The target is the TonB C-terminal domain-containing protein from Mesorhizobium ephedrae, and its sequence is: MRFVWIIALLLLGSLQSWAEETPAEFKRRLQQHVDGVCYAHIVRQAANRADQKGIIIQFRIGSDGSLQNVSVSSGSISKELRVHIGRAFEQLPKLKSVPGWAVHGMYRVPLILGG
The binder is a nanobody, a single-domain antibody of 123 residues, and its starting sequence is: QVQLVESGGGLAQAGGSLRLSCAASGRTSSIELMAWFRQPPGKEREFVAAGIPSDGSTYYADSVKGRFTISRDNAKNTVYLQMNSLKPEDTAVYYCAASPDTYITPPEFYDYWGQGTQVTVSS

Predicted structure:
């Protein structure tokens, strides 16, 4: 098997995908990124204590990939859960390679906390 | 498979009012977000206002807050933009848009667009 041909095909696919990230691809990547908040053990424990199955968060995305002005737009949530969600968002790494058209936009994204 | 039809555009004097309508038809059950955008002459399309039918939340660009009001008639699948205290800088083609998501301001996330209606505000 010639590795040169495999590498060339991978590079072509990679370059095309990199240059043409679609809004649908960005939506999936953004959702996966913010779902990382739900992996924090202390967030899941606080959600379970509050019987809180999901929330909706609002935020903007900075040019450096940071999530800014993060707030919970769902109804009432416990003070404990809100604190832990806020801290978990502060711990999220910056989102890489944010498309120029997506910067400073306002986003409203659901998070599933139970299950 | 969703069609959006705007109406109500036209000529207004500065300080005047217009009301735009956007009727949605087709497979409207998947729409979570309806919005108004505008494209001023020689400029890119910009966000104006949006509404989320399921919970009544509304969003406005800073340039139109307090002057424009978005509202909805759920029975008619129709969204309205009441534009008061119009300024010459409000002159633009106004577009209705709809999305299955709640990504509010980037136009790239809206799947369905109307044809646009011209609004011209003279001094």
């Amino acid at each position: 098997m010639r590795f040169v041909w495999i590498i060339a095909l991978l590079l072509l696919g990679s370059l095309q995908s990199w240059a043409e990230e679609t809004p649908a691809e960005f939506k999936r990547r953004l959702q996966q990124h913010v779902d990382g908040v739900c992996y924090a053990h202390i967030v899941r424990q606080a959600a379970n204590r509050a019987d809180q199955k999901g929330i909706i968060i609002q935020f903007r995305i900075g040019s450096d990939g940071s999530l800014q002005n993060v707030s919970v737009s769902s109804g009432s949530i416990s003070k404990e859960l809100r604190v832990h969600i806020g801290r978990a968002f502060e711990q999220l790494p910056k989102l890489k390679s944010v498309p120029g058209w997506a910067v400073h936009g306002m986003y409203r994204v659901p998070l599933i906390l139970g299950g | 498979q969703v069609q959006l039809v705007e109406s109500g555009g036209g000529l207004a004097q500065a300080g005047g009012s217009l009301r735009l309508s956007c009727a949605a038809s087709g497979r409207t059950s998947s729409i979570e977000l309806m919005a108004w955008f505008r494209q001023p002459p020689g400029k890119e399309r910009e966000f104006v206002a949006a509404g989320i039918p399921s919970d009544g939340s509304t969003y406005y660009a800073d340039s139109v807050k307090g002057r424009f009001t978005i509202s909805r008639d759920n029975a008619k699948n129709t969204v309205y933009l009441q534009m008061n205290s119009l300024k010459p800088e409000d002159t633009a083609v106004y577009y209705c848009a709809a999305s299955p998501d709640t990504y509010i301001t980037p136009p790239e996330f809206y799947d369905y667009w109307g044809q646009g209606t011209q609004v011209t505000v003279s001094s």

Every structure here, and every verdict of better, worse or unchanged, is a computed estimate and not a laboratory measurement. Residues are numbered sequentially along each chain, without an antibody numbering scheme.

The site on the target combines three surfaces. Helical residues P23, F26, K27, L30 and Q31, together with W101, supply a largely greasy face with a positive charge at K27. A strand running through Y107, R108, V109 and P110 offers backbone for hydrogen bonding, and the loop H104, G105 and M106 leads into it. I56 lies on another strand nearby.

The nanobody meets this site with two loops. In CDR3, D101 forms a salt bridge with the target's K27, while Y103 and F109 rest against its hydrophobic residues. T102 and I104 make backbone-to-backbone hydrogen bonds with the target's R108 and M106, and the side chains of T102 and T105 also bond to the backbone of those same two residues. P106 sits against G105 and Y107, and E108 against P23 and W101. In CDR2, I52 and D55 face the target's R108, D55 through a salt bridge, and Y59 hydrogen-bonds to Q58.

The first round makes three CDR3 substitutions together, Y103D, P106D and E108R, and is predicted to be severely damaging. Y103 covers K27, L30, Y107 and V109 in the parent sequence, P106 touches G105 and Y107, and E108 lies on P23 and W101. With all three changed, the model no longer finds a reliable placement for the nanobody. Putting acids at two positions that face mostly nonpolar or aromatic surface probably costs contact, but the trio can't be separated here. The parent sequence stays as it was.

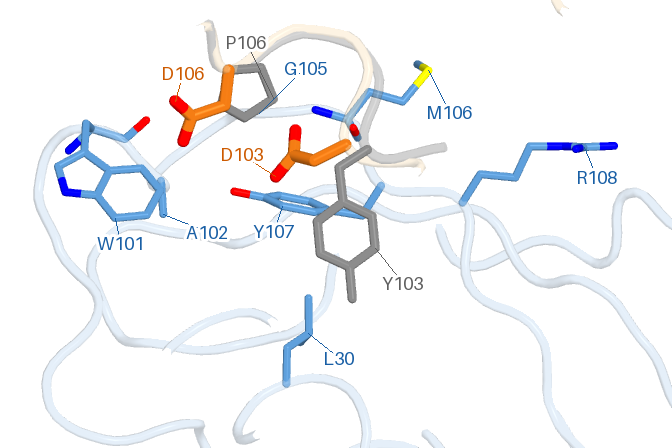
Y103D and P106D near target residues L30, W101, A102, G105, M106, Y107 and R108, with the old side chains in gray, the new ones in orange and the target in blue. Each close-up shows one of several predicted models, with close polar atoms joined by dashes; the text goes by what most predictions agree on, which may be fewer bonds.

Round two combines Y59H in CDR2 with I104F and P106L in CDR3, and predicted affinity is far lower. Y59 gives up a tyrosine that bonds to Q58, I104 sits against M106, and P106 borders G105 and Y107. Again no dependable pose emerges. All three new side chains differ in shape from the old ones, which may upset a close fit, though which of them matters is unknown. The parent sequence is unchanged.

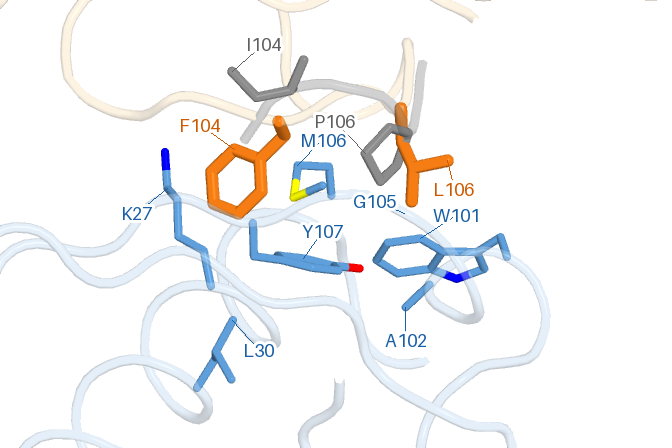
I104F and P106L beside target residues K27, L30, W101, A102, G105, M106 and Y107.

Round three makes one substitution, E108R, near the end of CDR3, and it is predicted to be advantageous. The glutamate touches P23 and W101. The arginine keeps W101, gives up P23 and gains a salt bridge with the target's E20. Swapping a negative charge for a positive one near an acidic residue is a plausible reason for the gain. E108R is carried forward, so from here both chains have an arginine numbered 108.

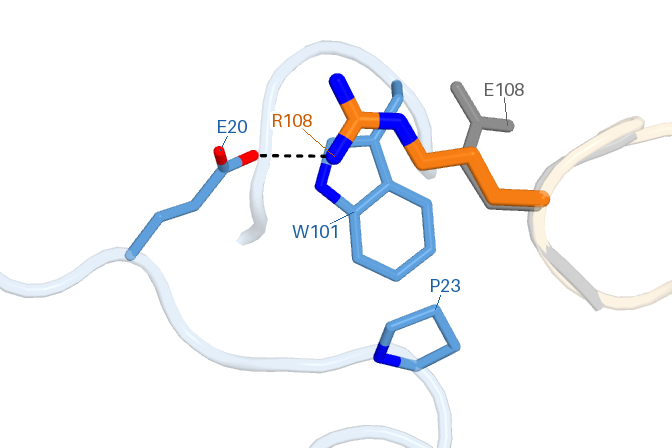
E108R with target residues E20, P23 and W101.

Round four tries S57V in CDR2, and it is predicted to be tolerated, with no real change in affinity. The serine makes only slight contact with the target's R108, and so does the valine. A position with so little contact probably has little influence in this pose. With nothing gained, the parent sequence keeps its serine.

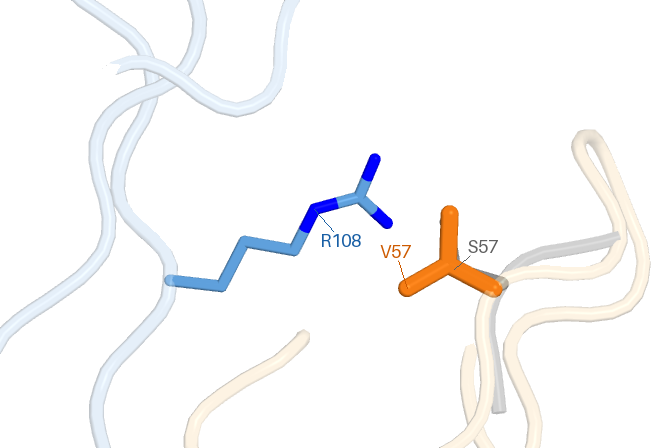
S57V near target residue R108.

Round five brings three CDR3 substitutions, Y103R, T105S and R108G, and is predicted to be heavily damaging. The set removes the tyrosine lying on K27, L30, Y107 and V109, alters the threonine whose side chain bonds to the backbone of M106, and deletes the arginine that pairs with E20. The model loses its confident placement. An arginine at 103 would bring positive charge close to K27, a likely source of repulsion, but the blame can't be assigned. The parent sequence stands.

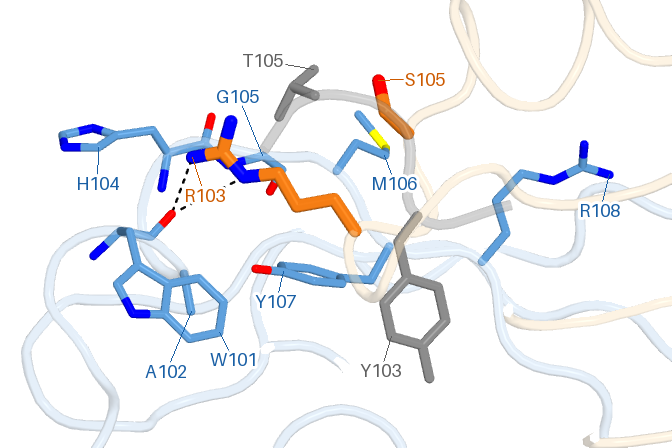
Y103R and T105S with target residues W101, A102, H104, G105, M106, Y107 and R108.

Round six changes D55F and Y59E in CDR2 and D101Y in CDR3, and predicted affinity drops sharply. In the parent sequence D55 pairs with the target's R108, Y59 bonds to both Q58 and R108, and D101 pairs with K27. The substituted version has no trustworthy pose. Two salt bridges are given up at once, which probably hurts, although the separate effects stay hidden. The parent sequence is kept.

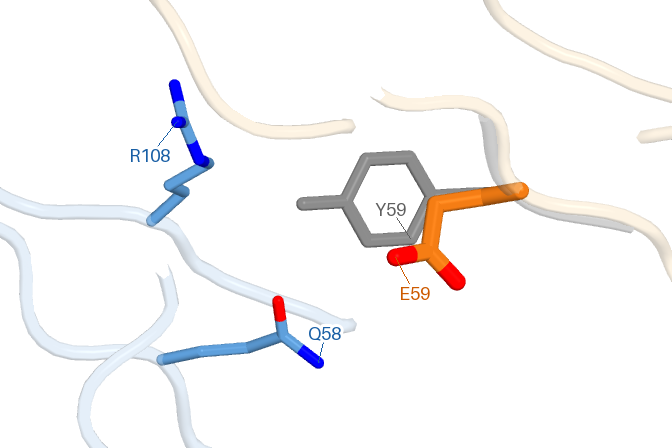
Y59E beside target residues Q58 and R108, with the variant laid onto the earlier pose.

Round seven makes the single substitution F109R in CDR3, and it is predicted to be very damaging. F109 is buried against P23, F26, K27, W101 and Y107, the broadest set of contacts any binder residue makes. With arginine there, the model can't place the nanobody confidently. A charged side chain is a poor replacement for an aromatic one in a greasy pocket, and K27 nearby adds like charge. The phenylalanine stays.

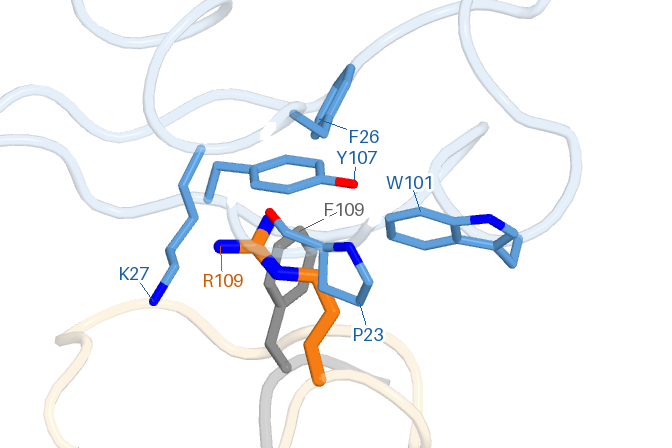
F109R among target residues P23, F26, K27, W101 and Y107, with the variant laid onto the earlier pose.

Round eight pairs Y59K in CDR2 with D101E and Y103V in CDR3, and the result is predicted to be far weaker. This time there is a pose to examine, but it differs from the parent's. K59 has only a faint contact with H104 in place of its bonds to Q58 and R108. E101 still pairs with K27 and also touches P23. V103 leaves K27, L30 and V109 for W101, H104 and G105, keeping Y107. Keeping the charge pair with K27 is evidently not enough, and the three changes can't be told apart. The parent sequence holds.

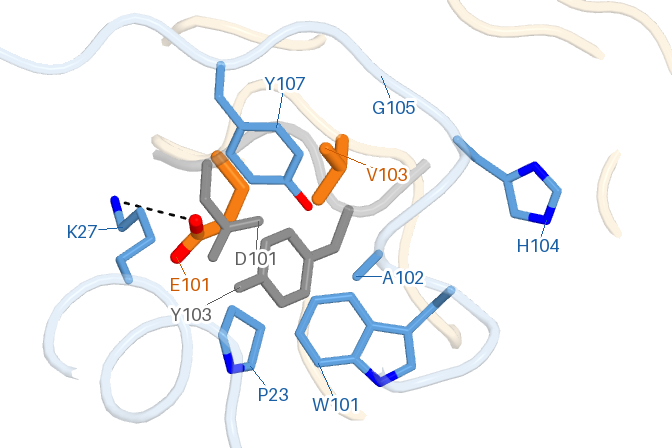
D101E and Y103V near target residues P23, K27, W101, A102, H104, G105 and Y107, with the old binder laid onto the new pose.

Round nine tests D101G alone, and it is predicted to be severely damaging. The aspartate forms a salt bridge with K27; glycine has no side chain with which to do so, and the confident pose disappears. Loss of that charge pair is the simplest explanation, though glycine may also loosen the loop. D101 remains in the parent sequence.

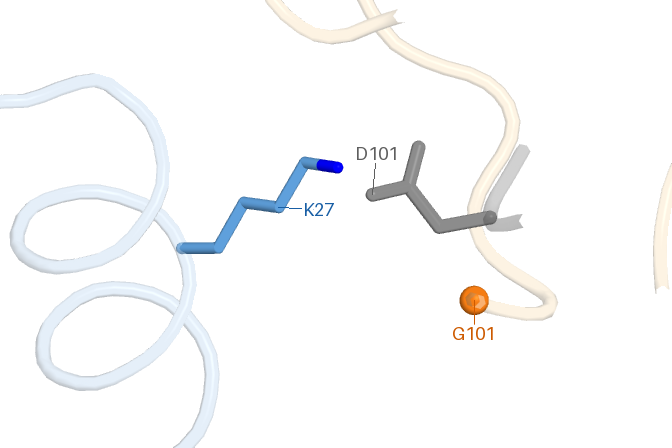
D101G at target residue K27.

Round ten makes Y59H on its own, and predicted affinity is lower, though without the collapse seen in many other rounds. The tyrosine hydrogen-bonds to Q58 and the target's R108, whereas the histidine only brushes both. Its smaller ring probably reaches them less well. Tyrosine is retained.

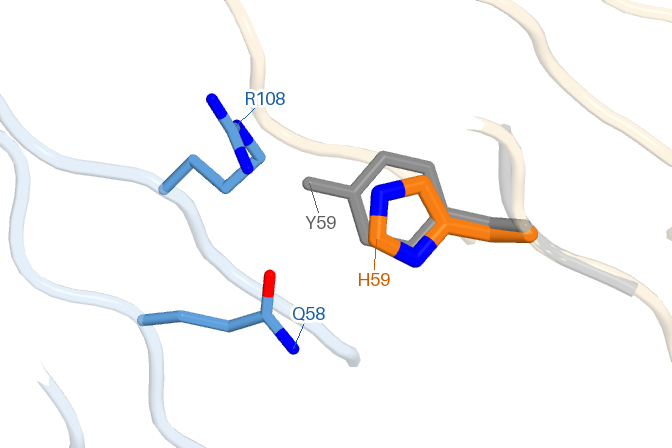
Y59H with target residues Q58 and R108.

Round eleven replaces one aromatic with another, F109W, and the change is predicted to be highly damaging. The phenylalanine's contacts with P23, F26, K27, W101 and Y107 have no confident counterpart in the new model. Tryptophan is just as suited to greasy surroundings in kind but larger, so the pocket may simply lack room for it. F109 is kept.

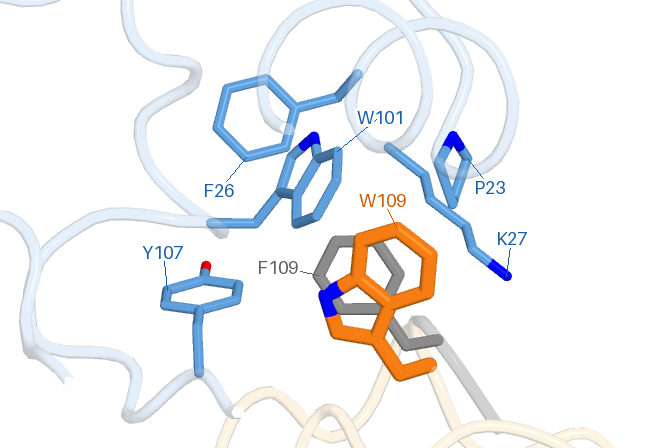
F109W among target residues P23, F26, K27, W101 and Y107.

Round twelve substitutes T102R in CDR3, and predicted affinity falls steeply. T102 joins its backbone to that of the target's R108, and its small side chain bonds to the same backbone. With arginine, no reliable pose remains. A long, positively charged side chain next to a target arginine may be hard to accommodate in this arrangement. Threonine stays in the parent sequence.

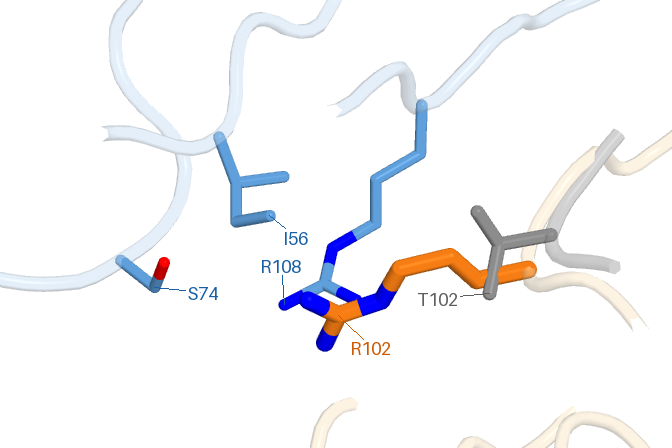
T102R near target residues I56, S74 and R108, with the variant laid onto the earlier pose.

Round thirteen alters three CDR3 positions, D101Q, T102Q and I104D, and is predicted to be severely damaging. D101 contributes the K27 salt bridge, T102 its bonds to R108, and I104 a backbone bond to M106 along with contact to M106 and R108. The model has no confident placement for the triple variant. Glutamine is neutral and can't replace the charge pair, but the other two changes may matter as much. The parent sequence is unaltered.

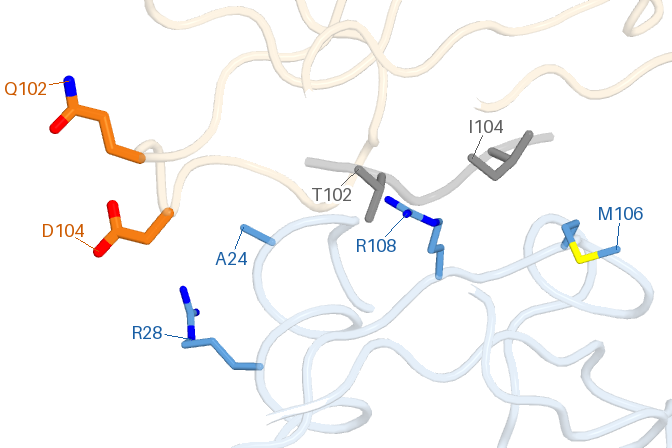
T102Q and I104D beside target residues A24, R28, M106 and R108, with the variant laid onto the earlier pose.

Round fourteen combines I52Q and S57T in CDR2 with R108Y in CDR3, and it is predicted to be far worse. I52 leans on the target's R108, S57 hardly meets it, and the binder's R108 pairs with E20 while lying on W101. No dependable pose results. Tyrosine can't form the salt bridge with E20, which may contribute, but the contacts don't show which change is decisive. The parent sequence carries on.

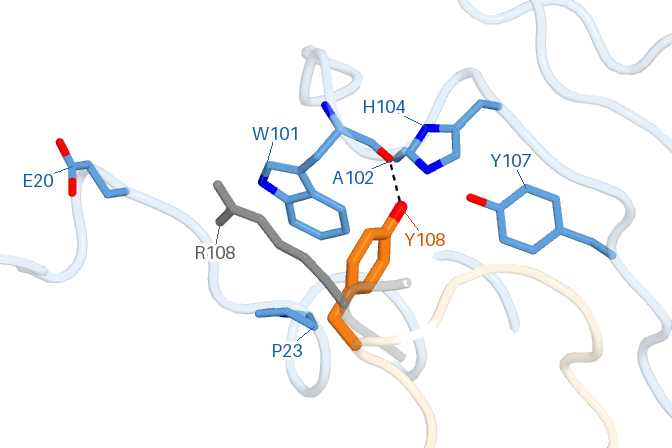
R108Y with target residues E20, P23, W101, A102, H104 and Y107.

Round fifteen joins I52Q in CDR2 to T102D and F109K in CDR3, and predicted affinity is much lower. The parent residues supply contact with the target's R108, bonds to its backbone, and the aromatic plug against P23, F26, K27, W101 and Y107. The interface is no longer modelled with confidence. Lysine in that greasy pocket, close to K27, is a likely problem, though not an isolated one. Nothing is carried forward.

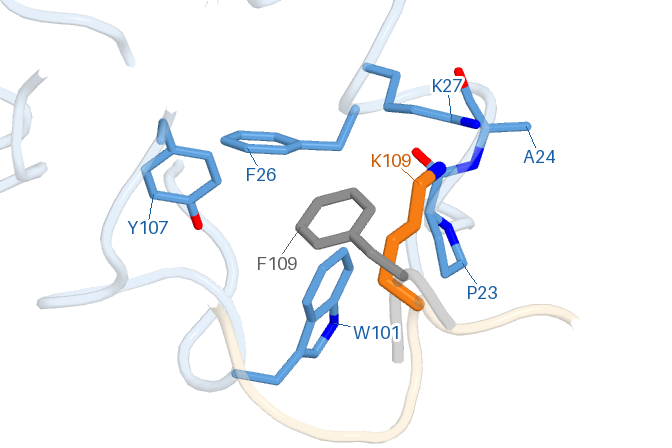
F109K among target residues P23, A24, F26, K27, W101 and Y107, with the variant laid onto the earlier pose.

Round sixteen makes P106W alone in CDR3, and it is predicted to be very damaging. The proline sits compactly against G105 and Y107, and the tryptophan version yields no confident pose. The much bulkier side chain probably doesn't fit where the proline does. P106 stays.

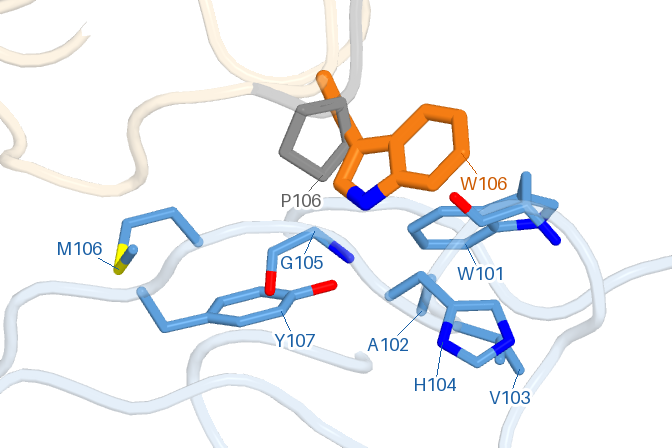
P106W near target residues W101, A102, V103, H104, G105, M106 and Y107.

Round seventeen brings together I52S and S57F in CDR2 and P106N in CDR3, and is predicted to be strongly damaging. I52 touches the target's R108, S57 scarcely does, and P106 borders G105 and Y107. Here too the placement becomes unreliable. Serine offers less greasy surface than isoleucine, and asparagine lacks proline's rigidity, but the contacts can't say which change weighs most. The parent sequence is retained.

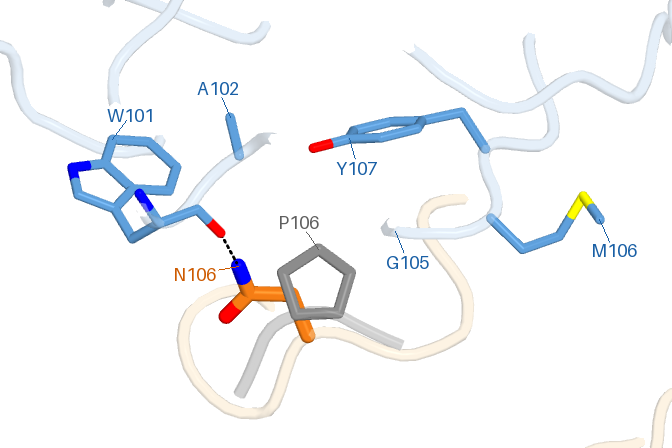
P106N beside target residues W101, A102, G105, M106 and Y107.

Round eighteen tries D101Y by itself, and predicted affinity drops drastically. The aspartate's salt bridge with K27 has no confident replacement. Tyrosine is bulky and uncharged, so it can't restore the charge pair, which agrees with the glycine result at the same position. D101 remains.

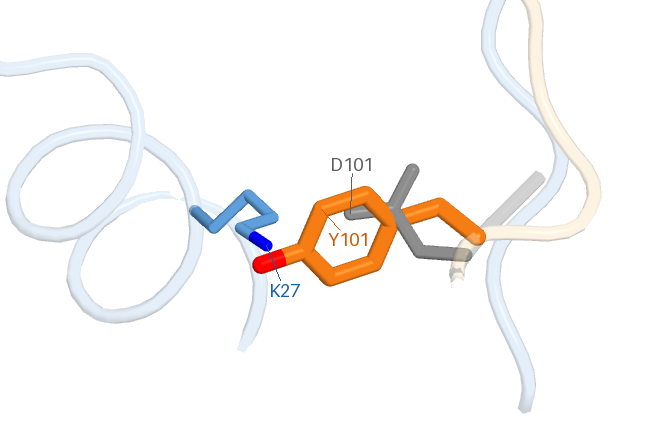
D101Y at target residue K27, with the variant laid onto the earlier pose.

Round nineteen joins S57L in CDR2 to T102K and Y103M in CDR3, and the combination is predicted to be advantageous. The nanobody shifts on the target. M103 still covers K27, L30 and V109, trading Y107 for Q31. K102 loses the threonine's bonds and has only light contact with R108 and P110, while L57 has no steady contact. Elsewhere, I104 gains a backbone bond to the target's R108, S99 bonds to K27, and Y59 moves from Q58 to I56. The contacts of I52 and D55 with R108 are lost. Methionine's flexible, greasy side chain may suit the helix face, but the three changes can't be credited separately. All are carried forward.

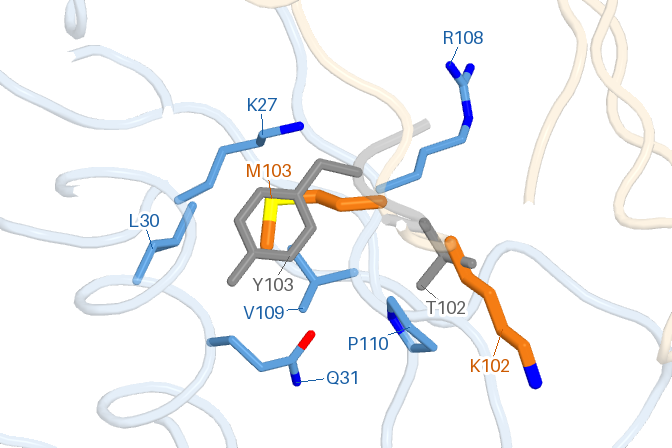
T102K and Y103M near target residues K27, L30, Q31, R108, V109 and P110, with the old binder laid onto the new pose.

The best design overall therefore carries S57L, T102K, Y103M and E108R, and its predicted affinity is far higher than that of the starting sequence, with moderate confidence in the modelled interface: QVQLVESGGGLAQAGGSLRLSCAASGRTSSIELMAWFRQPPGKEREFVAAGIPSDGLTYYADSVKGRFTISRDNAKNTVYLQMNSLKPEDTAVYYCAASPDKMITPPRFYDYWGQGTQVTVSS

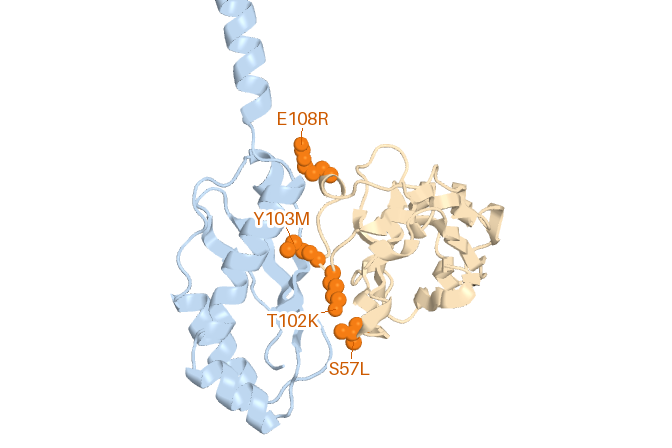
The whole final complex, with the target in pale blue, the binder in pale orange and the side chains that differ from the start shown as orange spheres.

What the predictions favor is a CDR3 that places a few well-matched side chains on the helix face and the neighboring strand. Position 109 wants phenylalanine, which fills the pocket formed by P23, F26, K27, W101 and Y107. Arginine and the larger tryptophan each fail there alone, and lysine fails within a group. Position 101 wants aspartate to pair with K27. Glycine and tyrosine fail singly, while glutamate and glutamine appear only in failing groups, so their own effects are uncertain.

Position 106 favors compact proline. Tryptophan fails alone, and aspartate, leucine and asparagine fail in company. Position 103 seems to want an uncharged side chain with good reach over K27, L30 and V109: tyrosine serves, and methionine belongs to the best combination, whereas aspartate, arginine and valine occur only in losing sets. Position 104 holds isoleucine throughout, with phenylalanine and aspartate untested alone.

Position 108 favors arginine over glutamate, the clearest single gain. The final model shows it against W101, without the earlier salt bridge to E20 among its confident contacts, so the charge explanation is less certain in the shifted pose. Position 102 depends on context: arginine fails in the earlier pose, yet lysine is accepted alongside S57L and Y103M.

CDR2 plays a lighter part. Tyrosine at 59 is preferred to histidine, and position 57 tolerates valine. The contacts of I52 and D55 vanish in the best design, so they don't appear essential once the pose shifts. The main things to avoid are charge or excess bulk in the F109 pocket, loss of the acid facing K27, and a bulky replacement for P106.